# Designing a minibinder for a restriction endonuclease S subunit

This site asks one small protein to satisfy different kinds of chemistry. The target's helices offer leucine, isoleucine and aromatic side chains, which favor burial, while nearby loops present lysine, serine and asparagine, which need water or polar partners. The target is restriction endonuclease subunit S from Betaproteobacteria, possibly a single domain of it, and the binder has 86 residues.

Target sequence: MKLVRLDSLFDVKYGHSLELNRLTKTSKDTGVPFVSRKGSNNGIDCYVEKLPDIEPNQAGDLTCALGGTVMATFLQERPYYTAFHVACLTPKEHLNKAQLLYYSTCIMANKYRYNYGRQANKTLRGLMLPDTNNIPDWINPTIENIKKNIIKNIGL

Starting binder: EEEEEEEEEEELEEELEEELLELLEEGAETGDEEEEEEGVVKIFKRYAKKSSKISPKLTDENDLTIFEQLLINAKFRFHKEQRKRQ

Every structure here is modelled, and every verdict on binding comes from a calculation on that model, not from an experiment. Each step makes replacements in the parent sequence, the best binder so far, and is judged against it. Replacements made together share one outcome.

## Helix 3 and its surroundings

Step 1. What do E37R in helix 2 and F67E and I72L in helix 3 do?

Prediction: They are expected to hurt badly. In the parent, E37 hydrogen-bonds to target N145, F67 rests on target I146, and I72 nestles among target A98, L101, I139 and I143. The variant cannot be placed reliably, so its contacts are unknown. Putting a charge against I146 is one plausible cost.

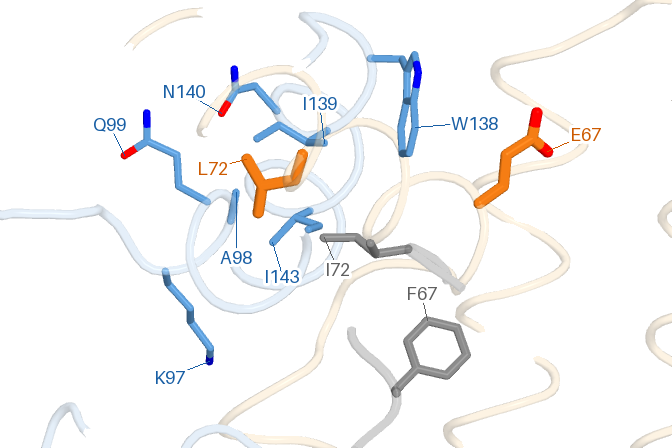
I72L and F67E overlaid on the parent's pose near target A98, I139 and I143, with old side chains gray, new ones orange and target residues blue. Only one of the repeated predictions is pictured each time, with dashes for its possible hydrogen bonds; the text goes by what most predictions agree on, which may be fewer bonds.

Step 2. How does helix 3 take E61F, N62T and I72T?

Prediction: Predicted affinity hardly moves, so the parent stays. F61 trades an uneasy proximity to target E77 for packing on target I154 and L156. T62 gives up hydrogen bonds to target N41 and N42, and the smaller T72 packs only against target L101. Gains and losses may cancel.

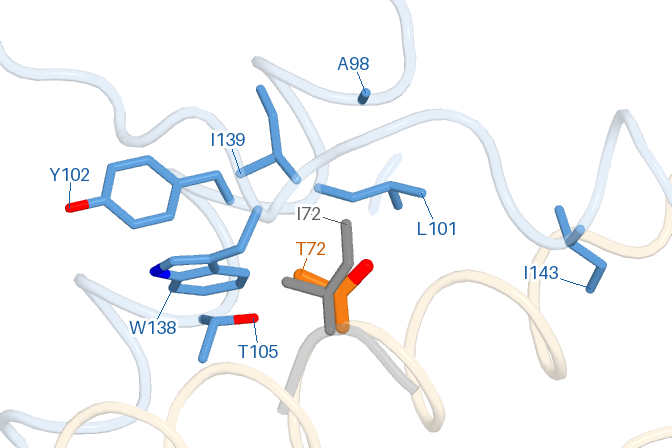
I72T among target A98, L101, I139 and I143.

Step 3. What follows from E13D in helix 1 with E61Q and D63S in helix 3?

Prediction: The predicted effect is neutral, and nothing is kept. The shorter D13 loses the hydrogen bond to target N41's backbone and only grazes target S40. Q61 removes the like charge beside target E77, while S63 drops a faint contact with target K28. Relieving that repulsion brings no net gain here.

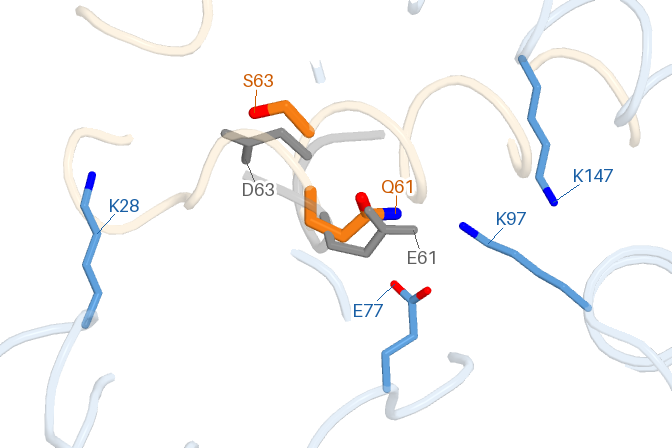
E61Q and D63S near target K28, E77 and K97.

Step 4. How do T59H in the loop and I72F and K75V in helix 3 fare?

Prediction: Predicted affinity decreases sharply. H59 still lies against target L156. F72 reaches target Y102 in place of A98, and V75 keeps target W138 but loses packing and a hydrogen bond with target T142. Binder Q69 also loses its hydrogen bond to target L101's backbone, suggesting that the bulky ring may unseat the helix.

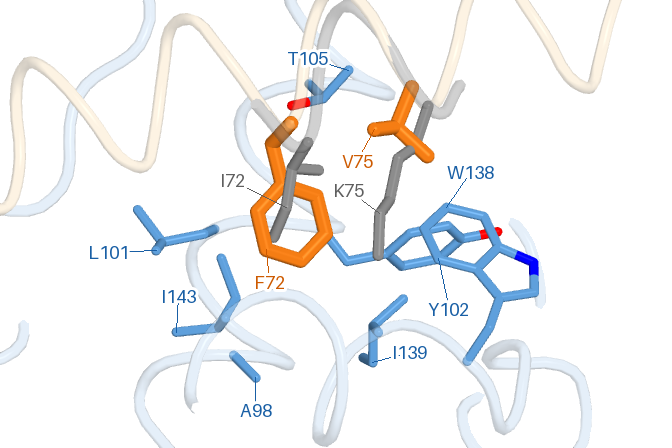
I72F and K75V near target L101, Y102 and W138.

## Helix 2 and the middle of helix 3

Step 5. What comes of V41A in helix 2 and D60E at the start of helix 3?

Prediction: The pair is expected to make little difference and is set aside. A41 still touches target N149. E60 loses the salt bridge to target K28, although binder T59 now packs there. An exposed ion pair competes with water, which may explain the tolerance.

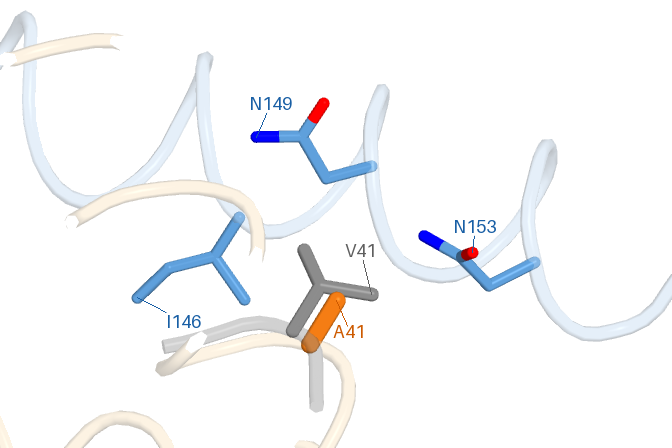
V41A near target I146, N149 and N153.

Step 6. What happens with V40S in helix 2, plus N62T and I72L in helix 3?

Prediction: Predicted affinity holds level, and the parent remains. S40 on the binder largely withdraws from target I146, and T62 again forfeits the hydrogen bonds to target N41 and N42. L72 keeps target L101 and I143, exchanging A98 and I139 for T142. Leucine's acceptance here points toward E37R or F67E as the trouble in step 1.

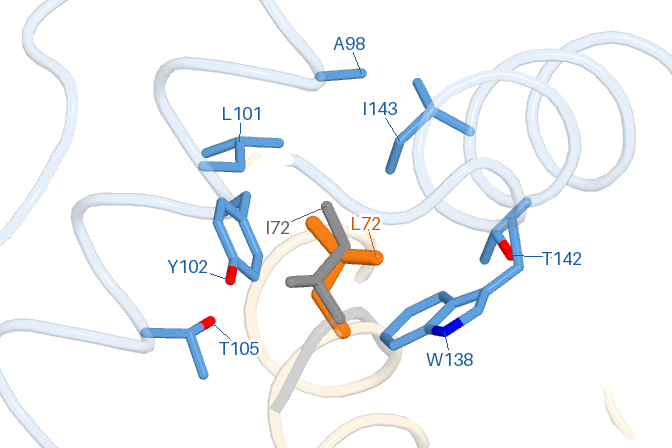
I72L among target L101, T142 and I143.

Step 7. What is the effect of E68D and N73E in helix 3?

Prediction: The predicted effect is strongly negative. D68 retains the salt bridge to target K97 but no longer packs on target I143. E73 leans on target T105 and M108 without asparagine's hydrogen bond to T105, and the binder shifts position. Shortening one side chain or partly burying the other's charge could be responsible.

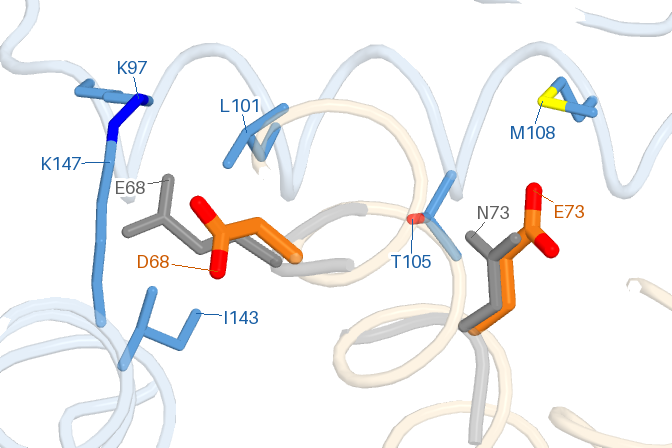
E68D and N73E near target K97, T105, M108 and I143.

## The binder's loop and the flanking helices

Step 8. Where do V40L and F44Y in helix 2 and L58T in the loop lead?

Prediction: Predicted affinity increases, and all three enter the parent sequence. L40 only brushes target I146, where valine packed, and Y44 preserves packing on target I150. Where L58 had no stable partner, T58 hydrogen-bonds to target N41 and, through its backbone, to target K28. Anchoring the loop is a plausible explanation, though no replacement is tested alone.

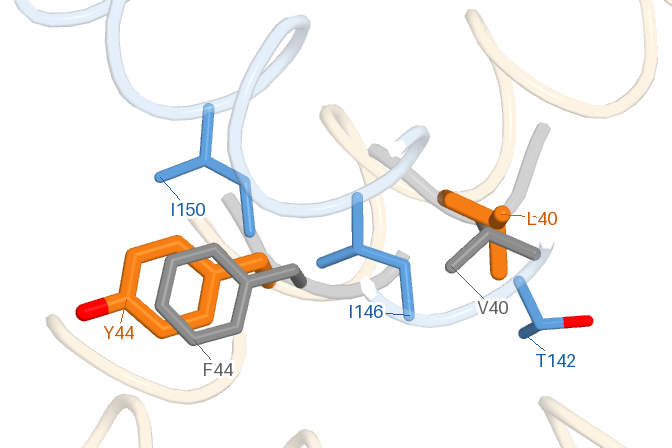
F44Y and V40L near target T142, I146 and I150.

Step 9. How does the new parent respond to E13I in helix 1 and E68A and F76L in helix 3?

Prediction: These replacements are expected to hurt greatly. I13 leaves target S40 and N41. A68 loses the salt bridge to target K97 and most contact with target I143. L76 holds target Y102 and W138 but misses T105. Both polar pairing and nonpolar coverage shrink, and either could matter.

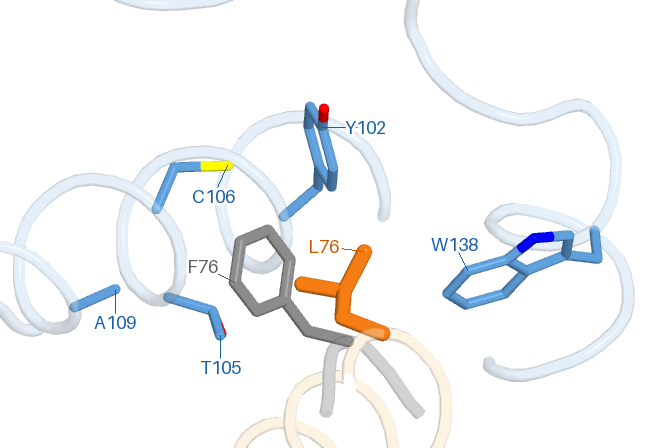
F76L near target Y102, T105 and W138.

Step 10. What do L24V in helix 1 and K57Q in the loop bring?

Prediction: They are expected to help, and both join the parent sequence. Binder position 24 has no lasting target contact before or after. K57 merely skims target K28 and Y47, whereas Q57 hydrogen-bonds to K28's backbone and packs on Y47. A neutral amide probably suits a lysine's neighborhood better than another positive charge, although V24 could contribute indirectly.

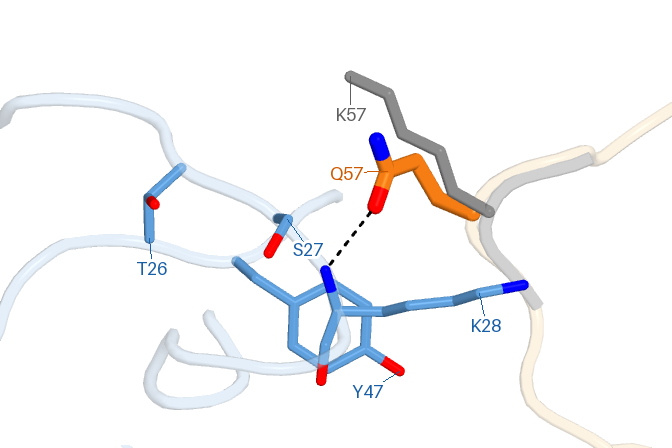
K57Q beside target S27, K28 and Y47.

Step 11. What about E10L in helix 1, T58I in the loop and H79K in helix 3?

Prediction: The predicted effect is negligible, so none is adopted. L10 firms up light contacts with target G39 and S40, and K79 packs on target W138 as histidine does. I58 swaps the hydrogen bond to target N41 for packing but keeps its backbone bond to target K28. Threonine's hydroxyl therefore looks dispensable.

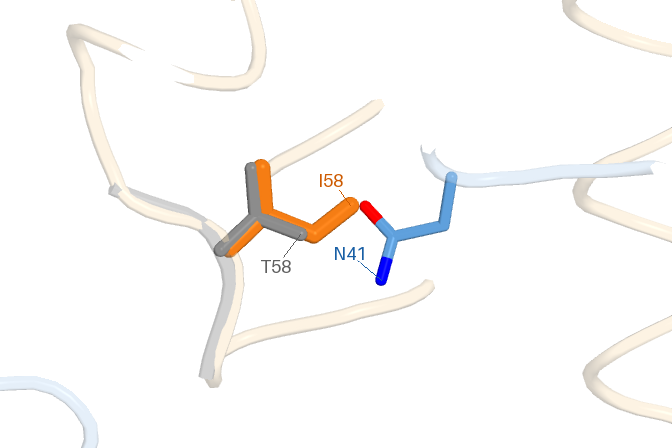
T58I beside target N41.

Step 12. What results from Q57K in the loop with L71F and F76I in helix 3?

Prediction: Predicted affinity decreases. K57 turns from target K28 and Y47 toward target C46 and the backbone of D45. F71 keeps leucine's partners, target T142 and I146, while I76 loses target A109. Undoing glutamine and removing the ring at 76 are both plausible costs, consistent with steps 10 and 9.

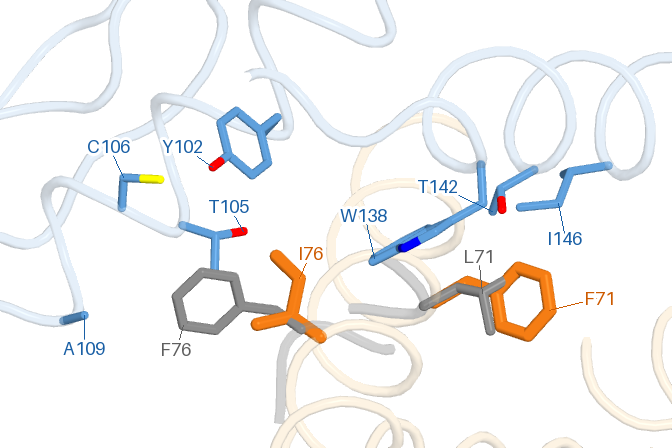
F76I and L71F near target Y102, A109, W138, T142 and I146.

## The helical faces and the polar rim

Step 13. How do E61R and L71I in helix 3 compare with the parent?

Prediction: Predicted affinity is essentially unchanged, and the parent stands. E61 sits near target E77 but also forms a salt bridge with target R78; R61 engages neither. I71 keeps target T142 and lets go of I146. The mixed charges around position 61 may explain why reversing its sign achieves so little.

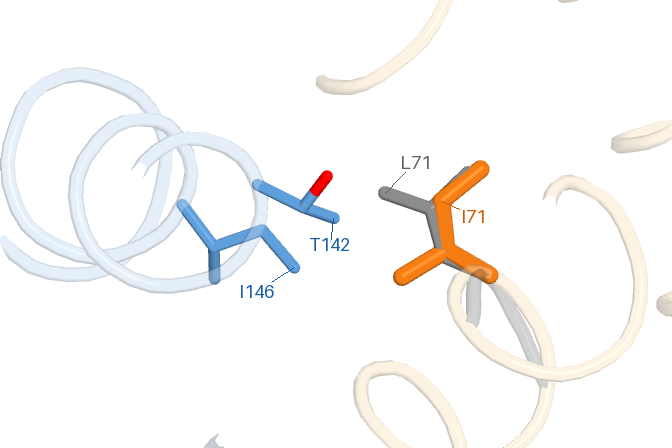
L71I beside target T142 and I146.

Step 14. What do E37L in helix 2 and I72L in helix 3 change?

Prediction: They are expected neither to help nor to hurt, and are not retained. L37 rests on target N149 just as glutamate does. L72 keeps target L101, W138 and I143 and exchanges I139 for T142. As in step 6, this pocket appears to accept either isomer.

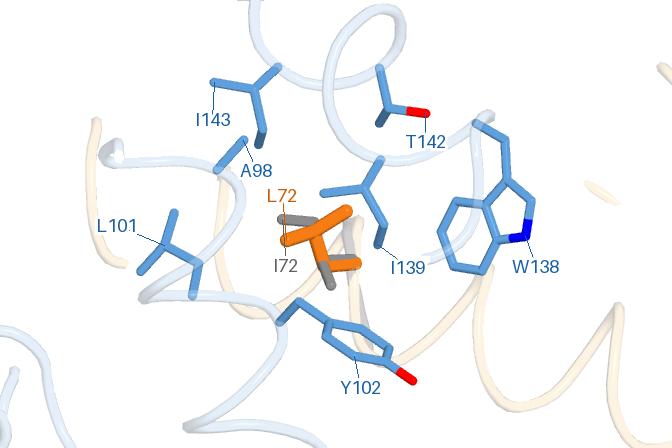
I72L among target L101, W138, T142 and I143.

Step 15. What happens when helix 3 receives I66Q, Q69V and I72Y?

Prediction: The predicted effect is negative and large. Q66 gains a hydrogen bond to target N41 but leaves N42. Y72 adds target Y102 and a hydrogen bond to target I139's backbone. V69 touches target F74, abandoning glutamine's hydrogen bonds to target S104, T105 and the L101 backbone. The binder's loop also loses its bonds to target K28. The missing amide and a ring at 72 are the likeliest causes.

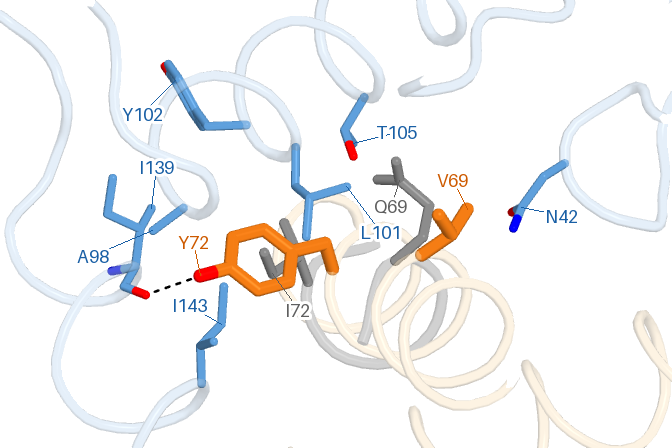
I72Y and Q69V near target L101, Y102, T105 and I139.

Step 16. What is the outcome of E6I in helix 1 and V41L in helix 2?

Prediction: No appreciable change in affinity is predicted, and neither is kept. I6 loosens the contact with target K38, while L41 moves from target N149 to I150 and keeps N153. Position 41 has now accepted both smaller and larger side chains, suggesting a loose fit.

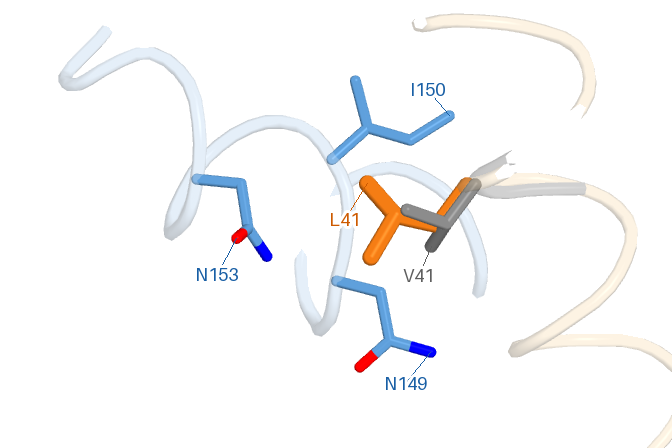
V41L near target N149, I150 and N153.

Step 17. How do E13Q in helix 1, L40Y in helix 2 and L64K in helix 3 fare?

Prediction: The combination is expected to hurt. Q13 stays on target S40 without the hydrogen bond to target N41's backbone. Y40 packs on target I146, where leucine only skims I150. K64 leaves target I151 and hovers by target K147 and L156. Since step 3 tolerates losing the bond at 13, trading nonpolar packing for a charge near another lysine seems the likelier cost.

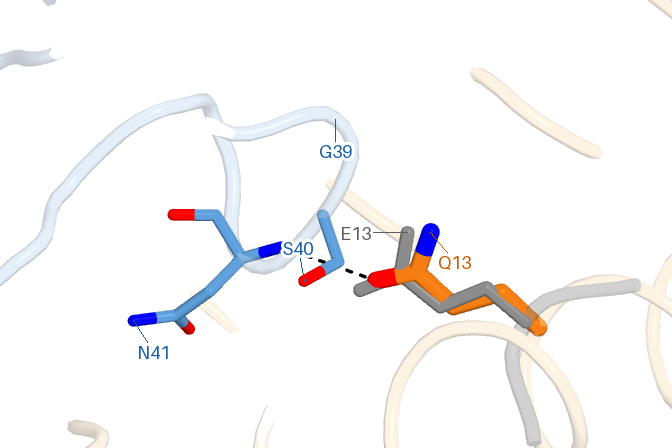
E13Q beside target G39, S40 and N41.

Step 18. What follows from E9F in helix 1 and L64V in helix 3?

Prediction: The predicted effect is neutral, leaving the parent in place. F9 packs on target N41, giving up a salt bridge to target K38 and a hydrogen bond to target S40. V64 preserves packing on target I151, which fits a preference for nonpolar side chains there.

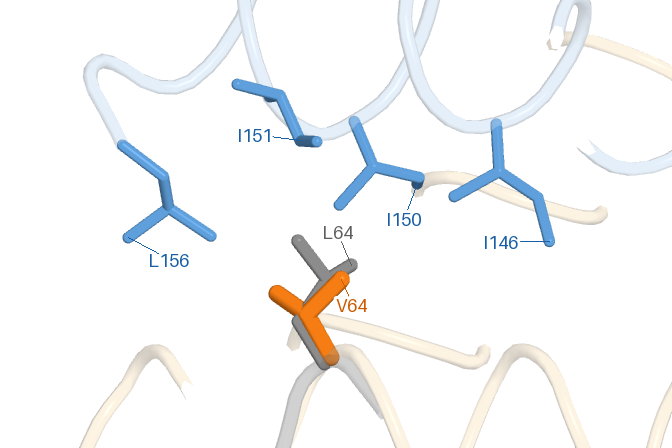
L64V near target I150, I151 and L156.

## What this target wants from a binder

The best design comes from step 10. It carries L24V, V40L, F44Y, K57Q and L58T, is predicted to bind better than the starting binder, and has a confidently modelled interface.

Final binder: EEEEEEEEEEELEEELEEELLELVEEGAETGDEEEEEEGLVKIYKRYAKKSSKISPQTTDENDLTIFEQLLINAKFRFHKEQRKRQ

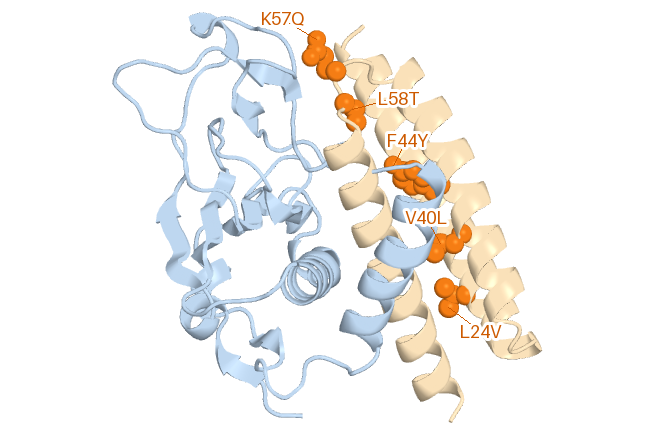
The final complex, with the target pale blue, the binder pale orange and side chains that differ from the start as orange spheres.

The predictions favor keeping the central face of helix 3, though grouped replacements leave individual contributions uncertain. Binder position 72 suits isoleucine or leucine against target L101 and I143, with threonine tolerated in one combination. F76 covers target Y102, T105, A109 and W138. Nonpolar residues at binder positions 64, 67 and 71 meet the target helix running from T142 to I151.

Around this packing, the models favor particular polar side chains on the binder: E68 for target K97, the amides of Q69 and N73 for target T105, and K75 for target T142. In the loop, they favor glutamine at 57 and a backbone at 58 that bonds to target K28, with threonine or isoleucine as its side chain. Binder positions 9, 41, 61 and 62 appear more forgiving.

The changes to avoid, all found in variants with lower predicted affinity, are an aromatic ring at 72, a smaller side chain at 68, 69, 75 or 76, and a new charge at 64, 67 or 73.